Minibinder variants against nitrogen regulatory protein P-II

Target, nitrogen regulatory protein P-II: MKIVMAVIKPFKLEEVRDALTAVGVHGLTVTEVKGYGRQKGHTEIYRGAEYAVSFLPKIKLEIAVADADVTRAIEAICTAARTGQIGDGKIFVSDIEHAVRIRTGETDDAAI

Starting binder, 67 residues: QMLEFRRRLLARAKTLQELADYAVEQAGPDSEVARYARRKARTSADTQEAREFLAYSIYQFKELAAQ

Backbone model:
Amino acid sequence: MKIVMAVIKPFKLEEVRDALTAVGVHGLTVTEVKGYGRQKGHTEIYRGAEYAVSFLPKIKLEIAVADADVTRAIEAICTAARTGQIGDGKIFVSDIEHAVRIRTGETDDAAI
Amino acid sequence: QMLEFRRRLLARAKTLQELADYAVEQAGPDSEVARYARRKARTSADTQEAREFLAYSIYQFKELAAQ
């Protein structure tokens, strides 16, 4: 069991959701965040201060998948989110030690 | 430039819906940014913070399209 966490450009959200649905991933959590990175956005100097134009809106999404589905999920996200420009984001994959569906008490693979 | 773009956009578009209309006008109704903006306008509380997030997201799309 894996958590797949992706940080993507906000306007790519619908395309990523569509792509994940097409490969059988239906549940996802979406959080609006601000990302700092090597974004070649406008670094503006205003009254002698460099402004945080490098902190840009991003979408963090998280999905739980079985181990067998991880590669397919990563490929779906990458294909849908890619523009080829700086700031396309990153994907991190972590192990899930334990999962529980609150409504039913189902555990682990049965819960995701 | 990004700060100035955001300032000008938020001066003329006072709501999430007006920002979504701007995204549709600039990039077309089927564009990725228009889809995102319309969903955000429909599903989010219309706060200044939400409008700034959306305006900044539209800027990111505009910068990409200019390349």

The site on the target combined nonpolar side chains (P10, F11, L13, P57 and I59) with acidic ones (E14, E15, D18 and E32), several basic residues and a loop carrying T83 and Q85. The binder met it mainly through helices 3 and 4. All structures and effects on binding here were computed rather than measured, and may be mistaken. Each variant was made from and compared with the current lead, initially the starting binder. Mutations always refer to the binder.

The first variant combined R39H and F53R. In helix 3, R39 had formed a salt bridge with target E14, while F53 in helix 4 had rested against target P10, E32 and P57. Predicted affinity decreased, and no reliable complex was obtained. A weakened salt bridge or a charge placed beside the prolines could have been responsible.

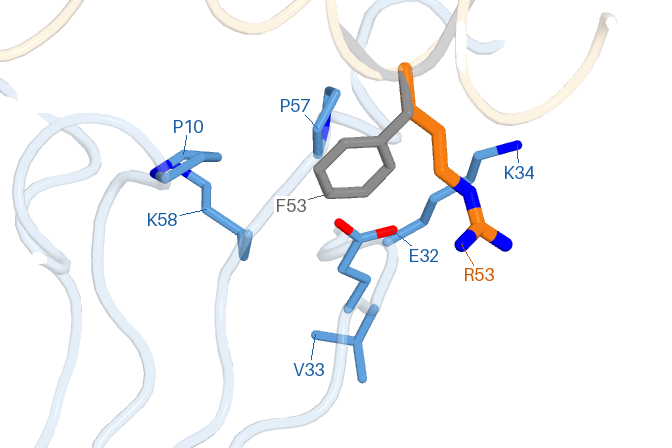
F53R overlaid on the lead's pose near target P10, E32 and P57, with the old side chain gray, the new one orange and target residues blue. The close-ups each come from a single predicted structure, whose polar contacts are dashed; the description keeps to bonds found in a majority of the models.

F53A came with L64A, which replaced a helix 4 leucine touching target F11, T83 and Q85. Computed binding went down. The binder could not be placed with confidence, plausibly because the two alanines offered too little nonpolar surface.

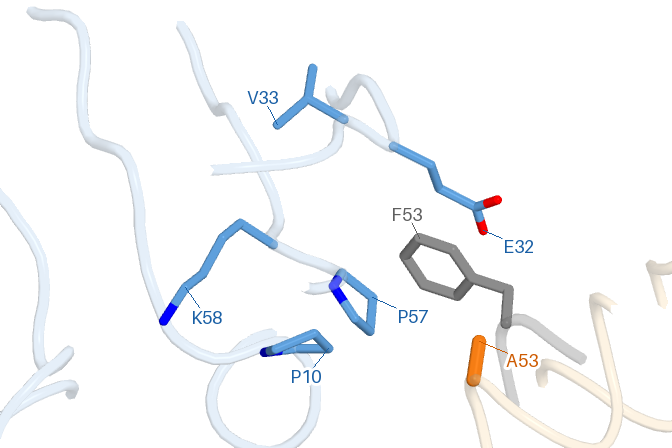
F53A beside target P10, E32 and P57.

F53Y was paired with Q60E, at a helix 4 glutamine that had hydrogen-bonded to the backbone of target P57. Predicted affinity was about the same, and the lead was kept. Y53 retained the ring's contacts and added a hydrogen bond to the backbone of target K58, while E60 formed salt bridges with target K9 and K58. Binder R35 lost its bridges to target E14 and E15, perhaps offsetting these gains.

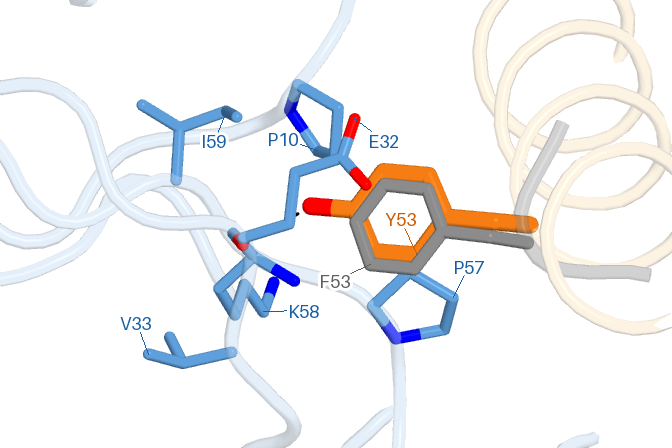
F53Y with target P10, E32, P57 and K58.

S57V and F61Y altered helix 4 residues that had touched target P10 and F11, respectively. The predicted effect was negative, with no dependable binding geometry. A branched valine might have crowded the proline, but this pair alone could not separate the mutations.

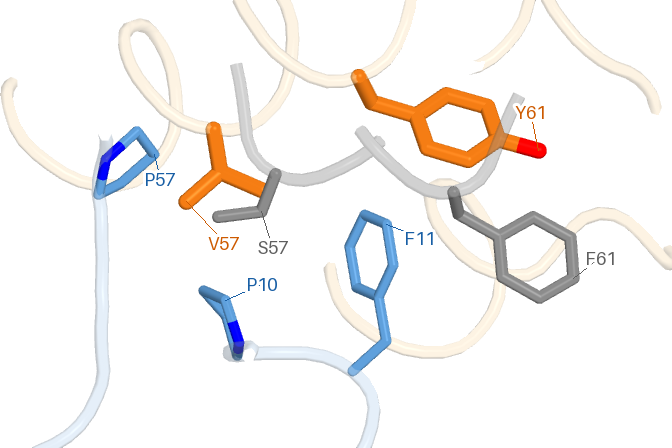
S57V and F61Y near target P10, F11 and P57.

Y36W and Q67Y followed. Y36 in helix 3 had lain against target P10, F11 and L13 and hydrogen-bonded to target E32, whereas the terminal Q67 had only grazed target Q85. Predicted affinity was lower, and the new contacts were uncertain. Tryptophan is bulkier than tyrosine and lacks its hydroxyl, so it may have fitted poorly.

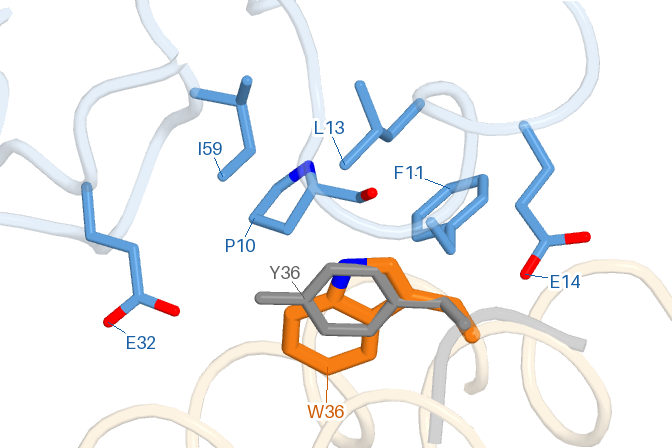
Y36W among target P10, F11, L13 and E32.

E4D changed a helix 1 residue with no lasting target contact, and F53W enlarged the ring facing target P10, E32 and P57. The pair was expected to reduce affinity. No trustworthy structure emerged, though its location at the interface made the larger ring the likelier cause.

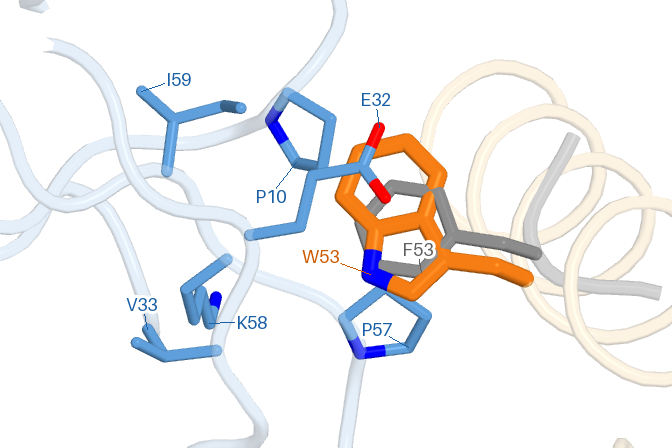
F53W beside target P10, E32 and P57.

F53K and Q67K put lysines at that same ring position and at the terminus near target Q85. Computed binding fell, and the binder's placement was unresolved. Lysine could in principle pair with target E32, but was probably a poor substitute for a flat ring against the prolines.

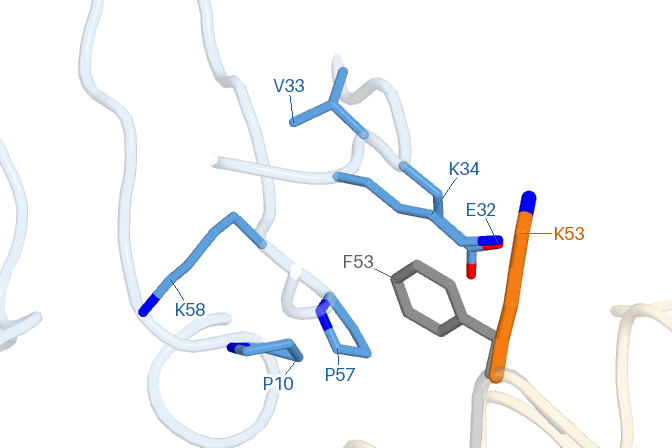
F53K superimposed on the lead's pose, with target P10, E32, K34 and P57.

R35P and F61K replaced a helix 3 arginine that had formed salt bridges with target E14, E15 and D18, and the ring touching target F11. Predicted affinity decreased, and modelling gave no clear arrangement. Proline could have disrupted the helix as well as removing the charge, and lysine may have matched target F11 poorly.

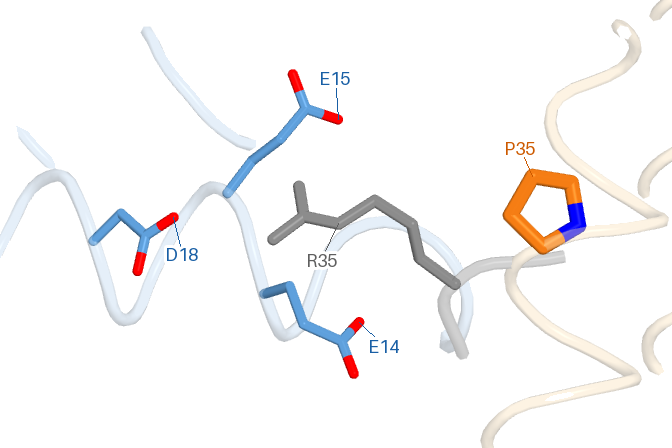
R35P opposite target E14, E15 and D18.

M2R was combined with Y36G. M2 in helix 1 had touched target V53 and made a backbone hydrogen bond to target E44, while Y36 had covered the patch around target P10. The effect on predicted binding was negative. Without a reliable complex the cause remained open, although glycine removes the whole side chain and tends to destabilize helices.

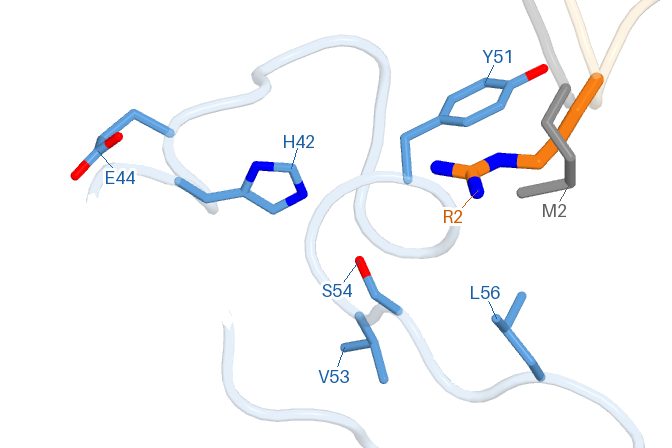
M2R near target E44, Y51 and V53.

Q1G and F61Y changed the first residue, which had brushed target E44, and the ring against target F11. Predicted affinity increased, and this variant became the current lead. G1 made no persistent contact and Y61 still met target F11. Binder Q60 gained packing against target P57, while binder R35 lost its bridge to target E14. These contacts did not clearly explain the gain, but the result pointed to S57V as the likelier liability in the earlier pairing with F61Y.

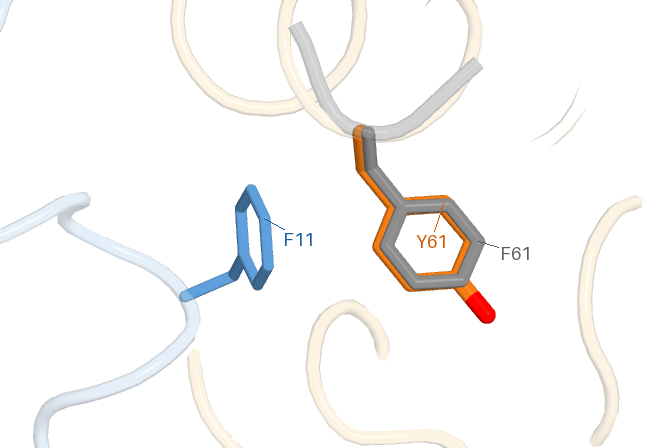
F61Y beside target F11.

Y56D and L64Y both lay in helix 4, where Y56 had touched target P57 and L64 had touched target F11, T83 and Q85. Predicted affinity was much higher, and both mutations were carried forward. D56 and Y64 kept the same partners, while binder Q60 lost its packing against target P57. Tyrosine may have better covered the partly polar surface by the loop, and aspartate may have suited the site's lysines, but neither effect was isolated.

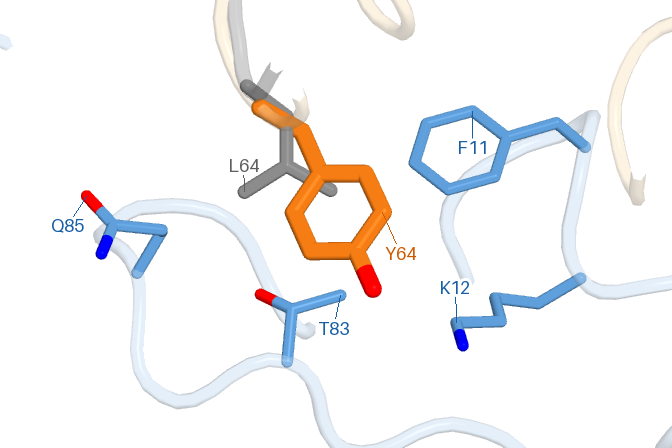
L64Y with target F11, K12, T83 and Q85.

R35Y and F53H came next. In the current lead, R35 had lain against target E14 and paired with target E15 and D18, and F53 still met target P10, E32 and P57. Computed binding went down sharply, leaving no credible model of the complex. Losing a positive charge at the acidic patch and introducing a smaller, more polar ring at 53 could both have contributed.

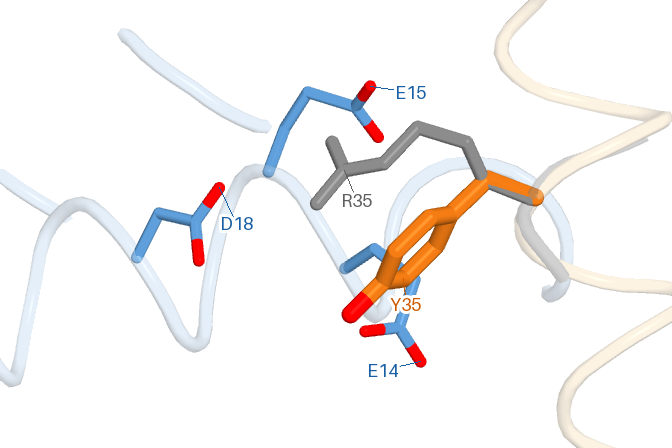
R35Y overlaid on the lead's pose, facing target E14, E15 and D18.

E32G and V33I changed neighbors in helix 3. Binder E32 had touched target F11 and formed a salt bridge with target K12, but sat close to the like charge of target E15. Binder V33 had also touched target F11. The predicted effect was positive, making this the current lead. G32 made only glancing contact, and I33 stayed against target F11. Relief of charge repulsion or fuller packing by isoleucine may have outweighed the contacts lost, which included the bridge from binder R35 to target E15.

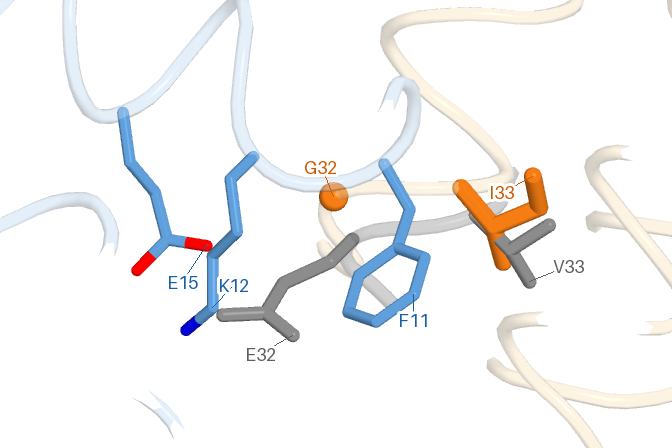
E32G and V33I near target F11, K12 and E15.

L3Q and E63Q involved a helix 1 leucine that by then had no stable target contact and a helix 4 glutamate that skimmed target K40 and Q85. Predicted affinity was essentially unchanged, so neither was kept. Q3 found no steady partner and Q63 only brushed target Q85, consistent with peripheral roles.

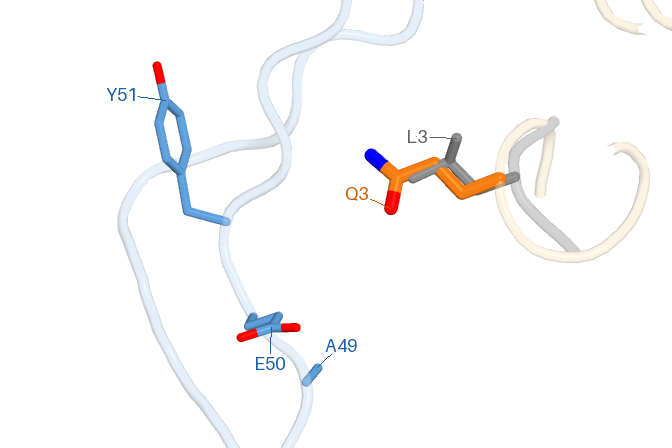
L3Q with target A49, E50 and Y51.

I33T and E63K replaced the isoleucine against target F11 and that same glutamate. Together they were expected to reduce affinity. T33 scarcely reached target F11, K63 had no regular partner, and binder Y64 and Q67 lost contacts with target Q85. Reduced nonpolar packing at 33 was a plausible cause, as was a positive charge introduced near target K40.

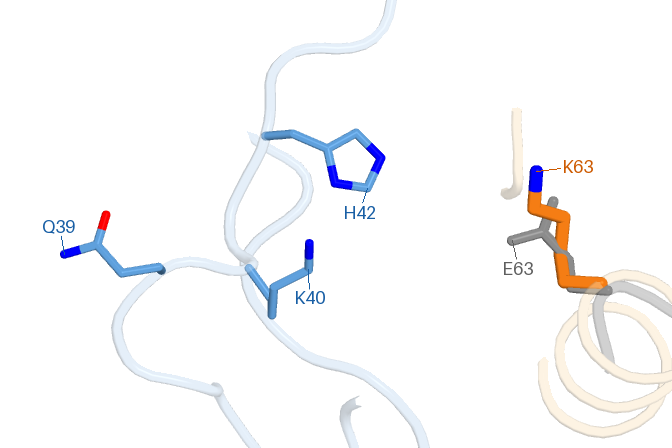
E63K near target Q39, K40 and H42.

R39K and Y61E altered the arginine paired with target E14 and the tyrosine against target F11. Predicted affinity was lower, despite added contacts from helix 1. K39 preserved the salt bridge and E61 still touched target F11, but binder Q60 lost contact with that ring and binder Y64 lost its backbone hydrogen bond to target Q85. A carboxylate was probably an unfavorable neighbor for the phenylalanine.

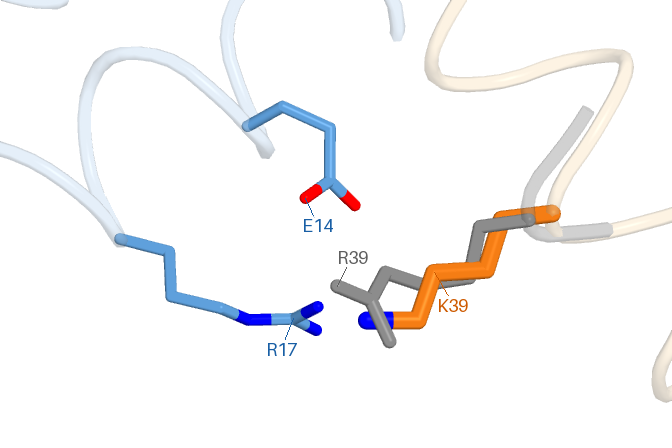
R39K beside target E14 and R17.

A27Y, at a helix 2 position without steady target contact, accompanied R39Y. R39 had paired with target E14 while lying near the positive target R17. Computed binding stayed about level, and the lead was retained. Y27 remained off the interface, Y39 leaned on target L13, and binder F53 gained contact with target K34. New packing and reduced repulsion may have compensated for the missing salt bridge.

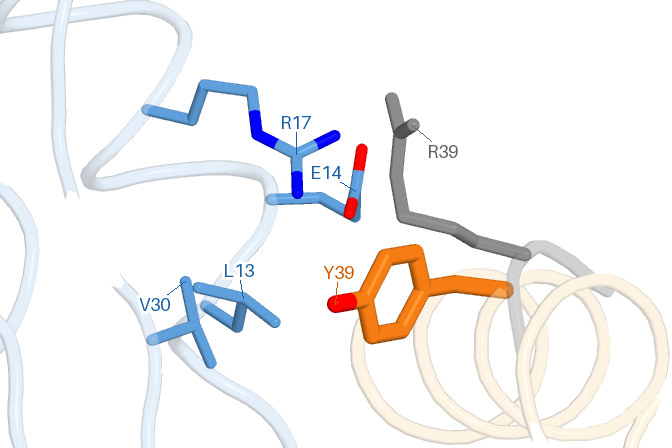
R39Y among target L13, E14, R17 and V30.

R39K, at the partner of target E14, was also combined with Y59N, where the helix 4 tyrosine had touched and hydrogen-bonded to target Q39. Predicted affinity hardly moved, and the lead stood. K39 kept the salt bridge, while N59 made no lasting contact. This suggested that the contact with target Q39 was dispensable, and that Y61E had driven the earlier decrease with R39K.

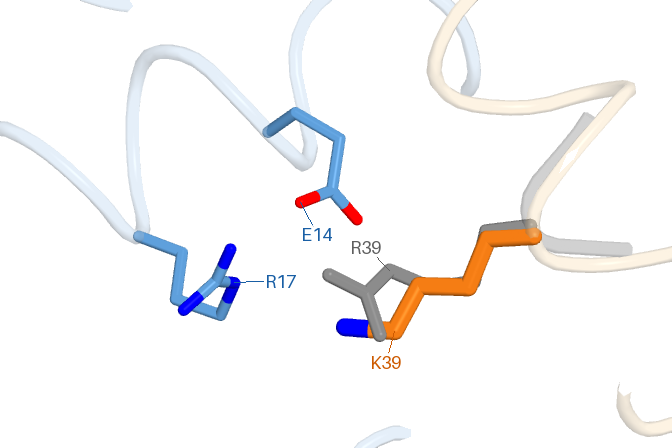
R39K with target E14 and R17.

I33V and Y64N changed two residues bordering target F11, with Y64 also contacting target T83 and Q85. The predicted effect was neutral, and neither was adopted. V33 and N64 both still touched target F11, and N64 kept the backbone hydrogen bond to target Q85 while adding hydrogen bonds to target T83 and Q85. Those polar contacts may have made up for the lost ring.

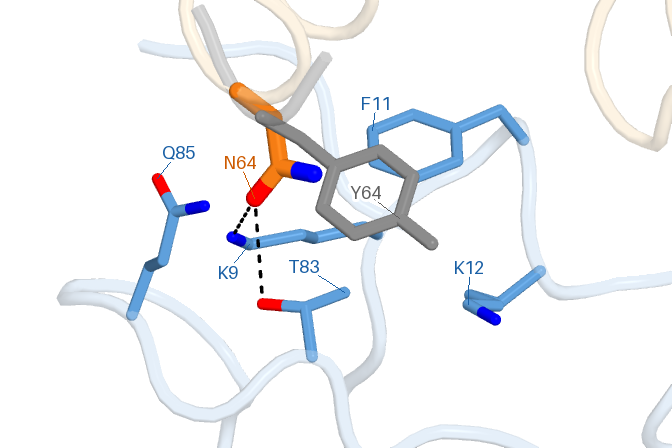
Y64N near target F11, T83 and Q85.

The best design overall carried Q1G, E32G, V33I, Y56D, F61Y and L64Y, and its predicted affinity was far higher than that of the start, with a confidently modelled interface.

Final binder: GMLEFRRRLLARAKTLQELADYAVEQAGPDSGIARYARRKARTSADTQEAREFLADSIYQYKEYAAQ

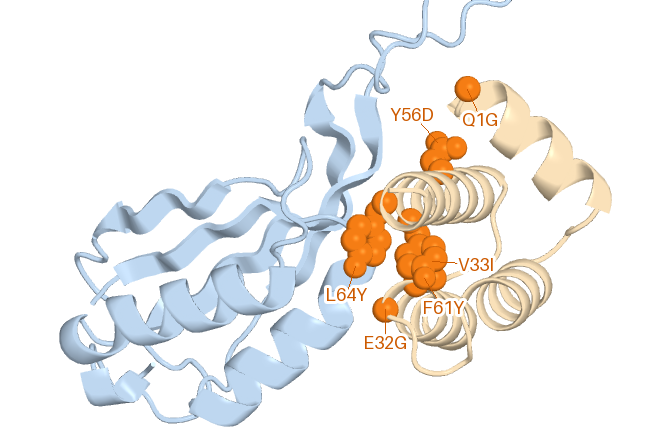
The final complex, with the target pale blue, the binder pale orange and side chains that differ from the start as orange spheres.

The predictions favored a binder that surrounded target F11 with uncharged side chains: isoleucine or valine at 33, an aromatic ring at 61, and tyrosine or asparagine at 64, which also reached target T83 and Q85. They favored tyrosine at 36, packing against target P10 and L13 and hydrogen-bonding to target E32, and phenylalanine or tyrosine at 53 against target P57. Arginine at 35 complemented the target's acidic helix, and the best design had a small serine at 57, aspartate at 56 and no acidic side chain at 32. Binder positions 39 and 59 appeared more tolerant.

Predicted affinity was lower in variants with a small, basic, histidine or tryptophan residue at 53, glycine or tryptophan at 36, proline or tyrosine at 35, a charge at 61, threonine at 33 or valine at 57. These were the substitutions the predictions suggested avoiding, though every variant carried two mutations, so each preference at a single position remained an inference.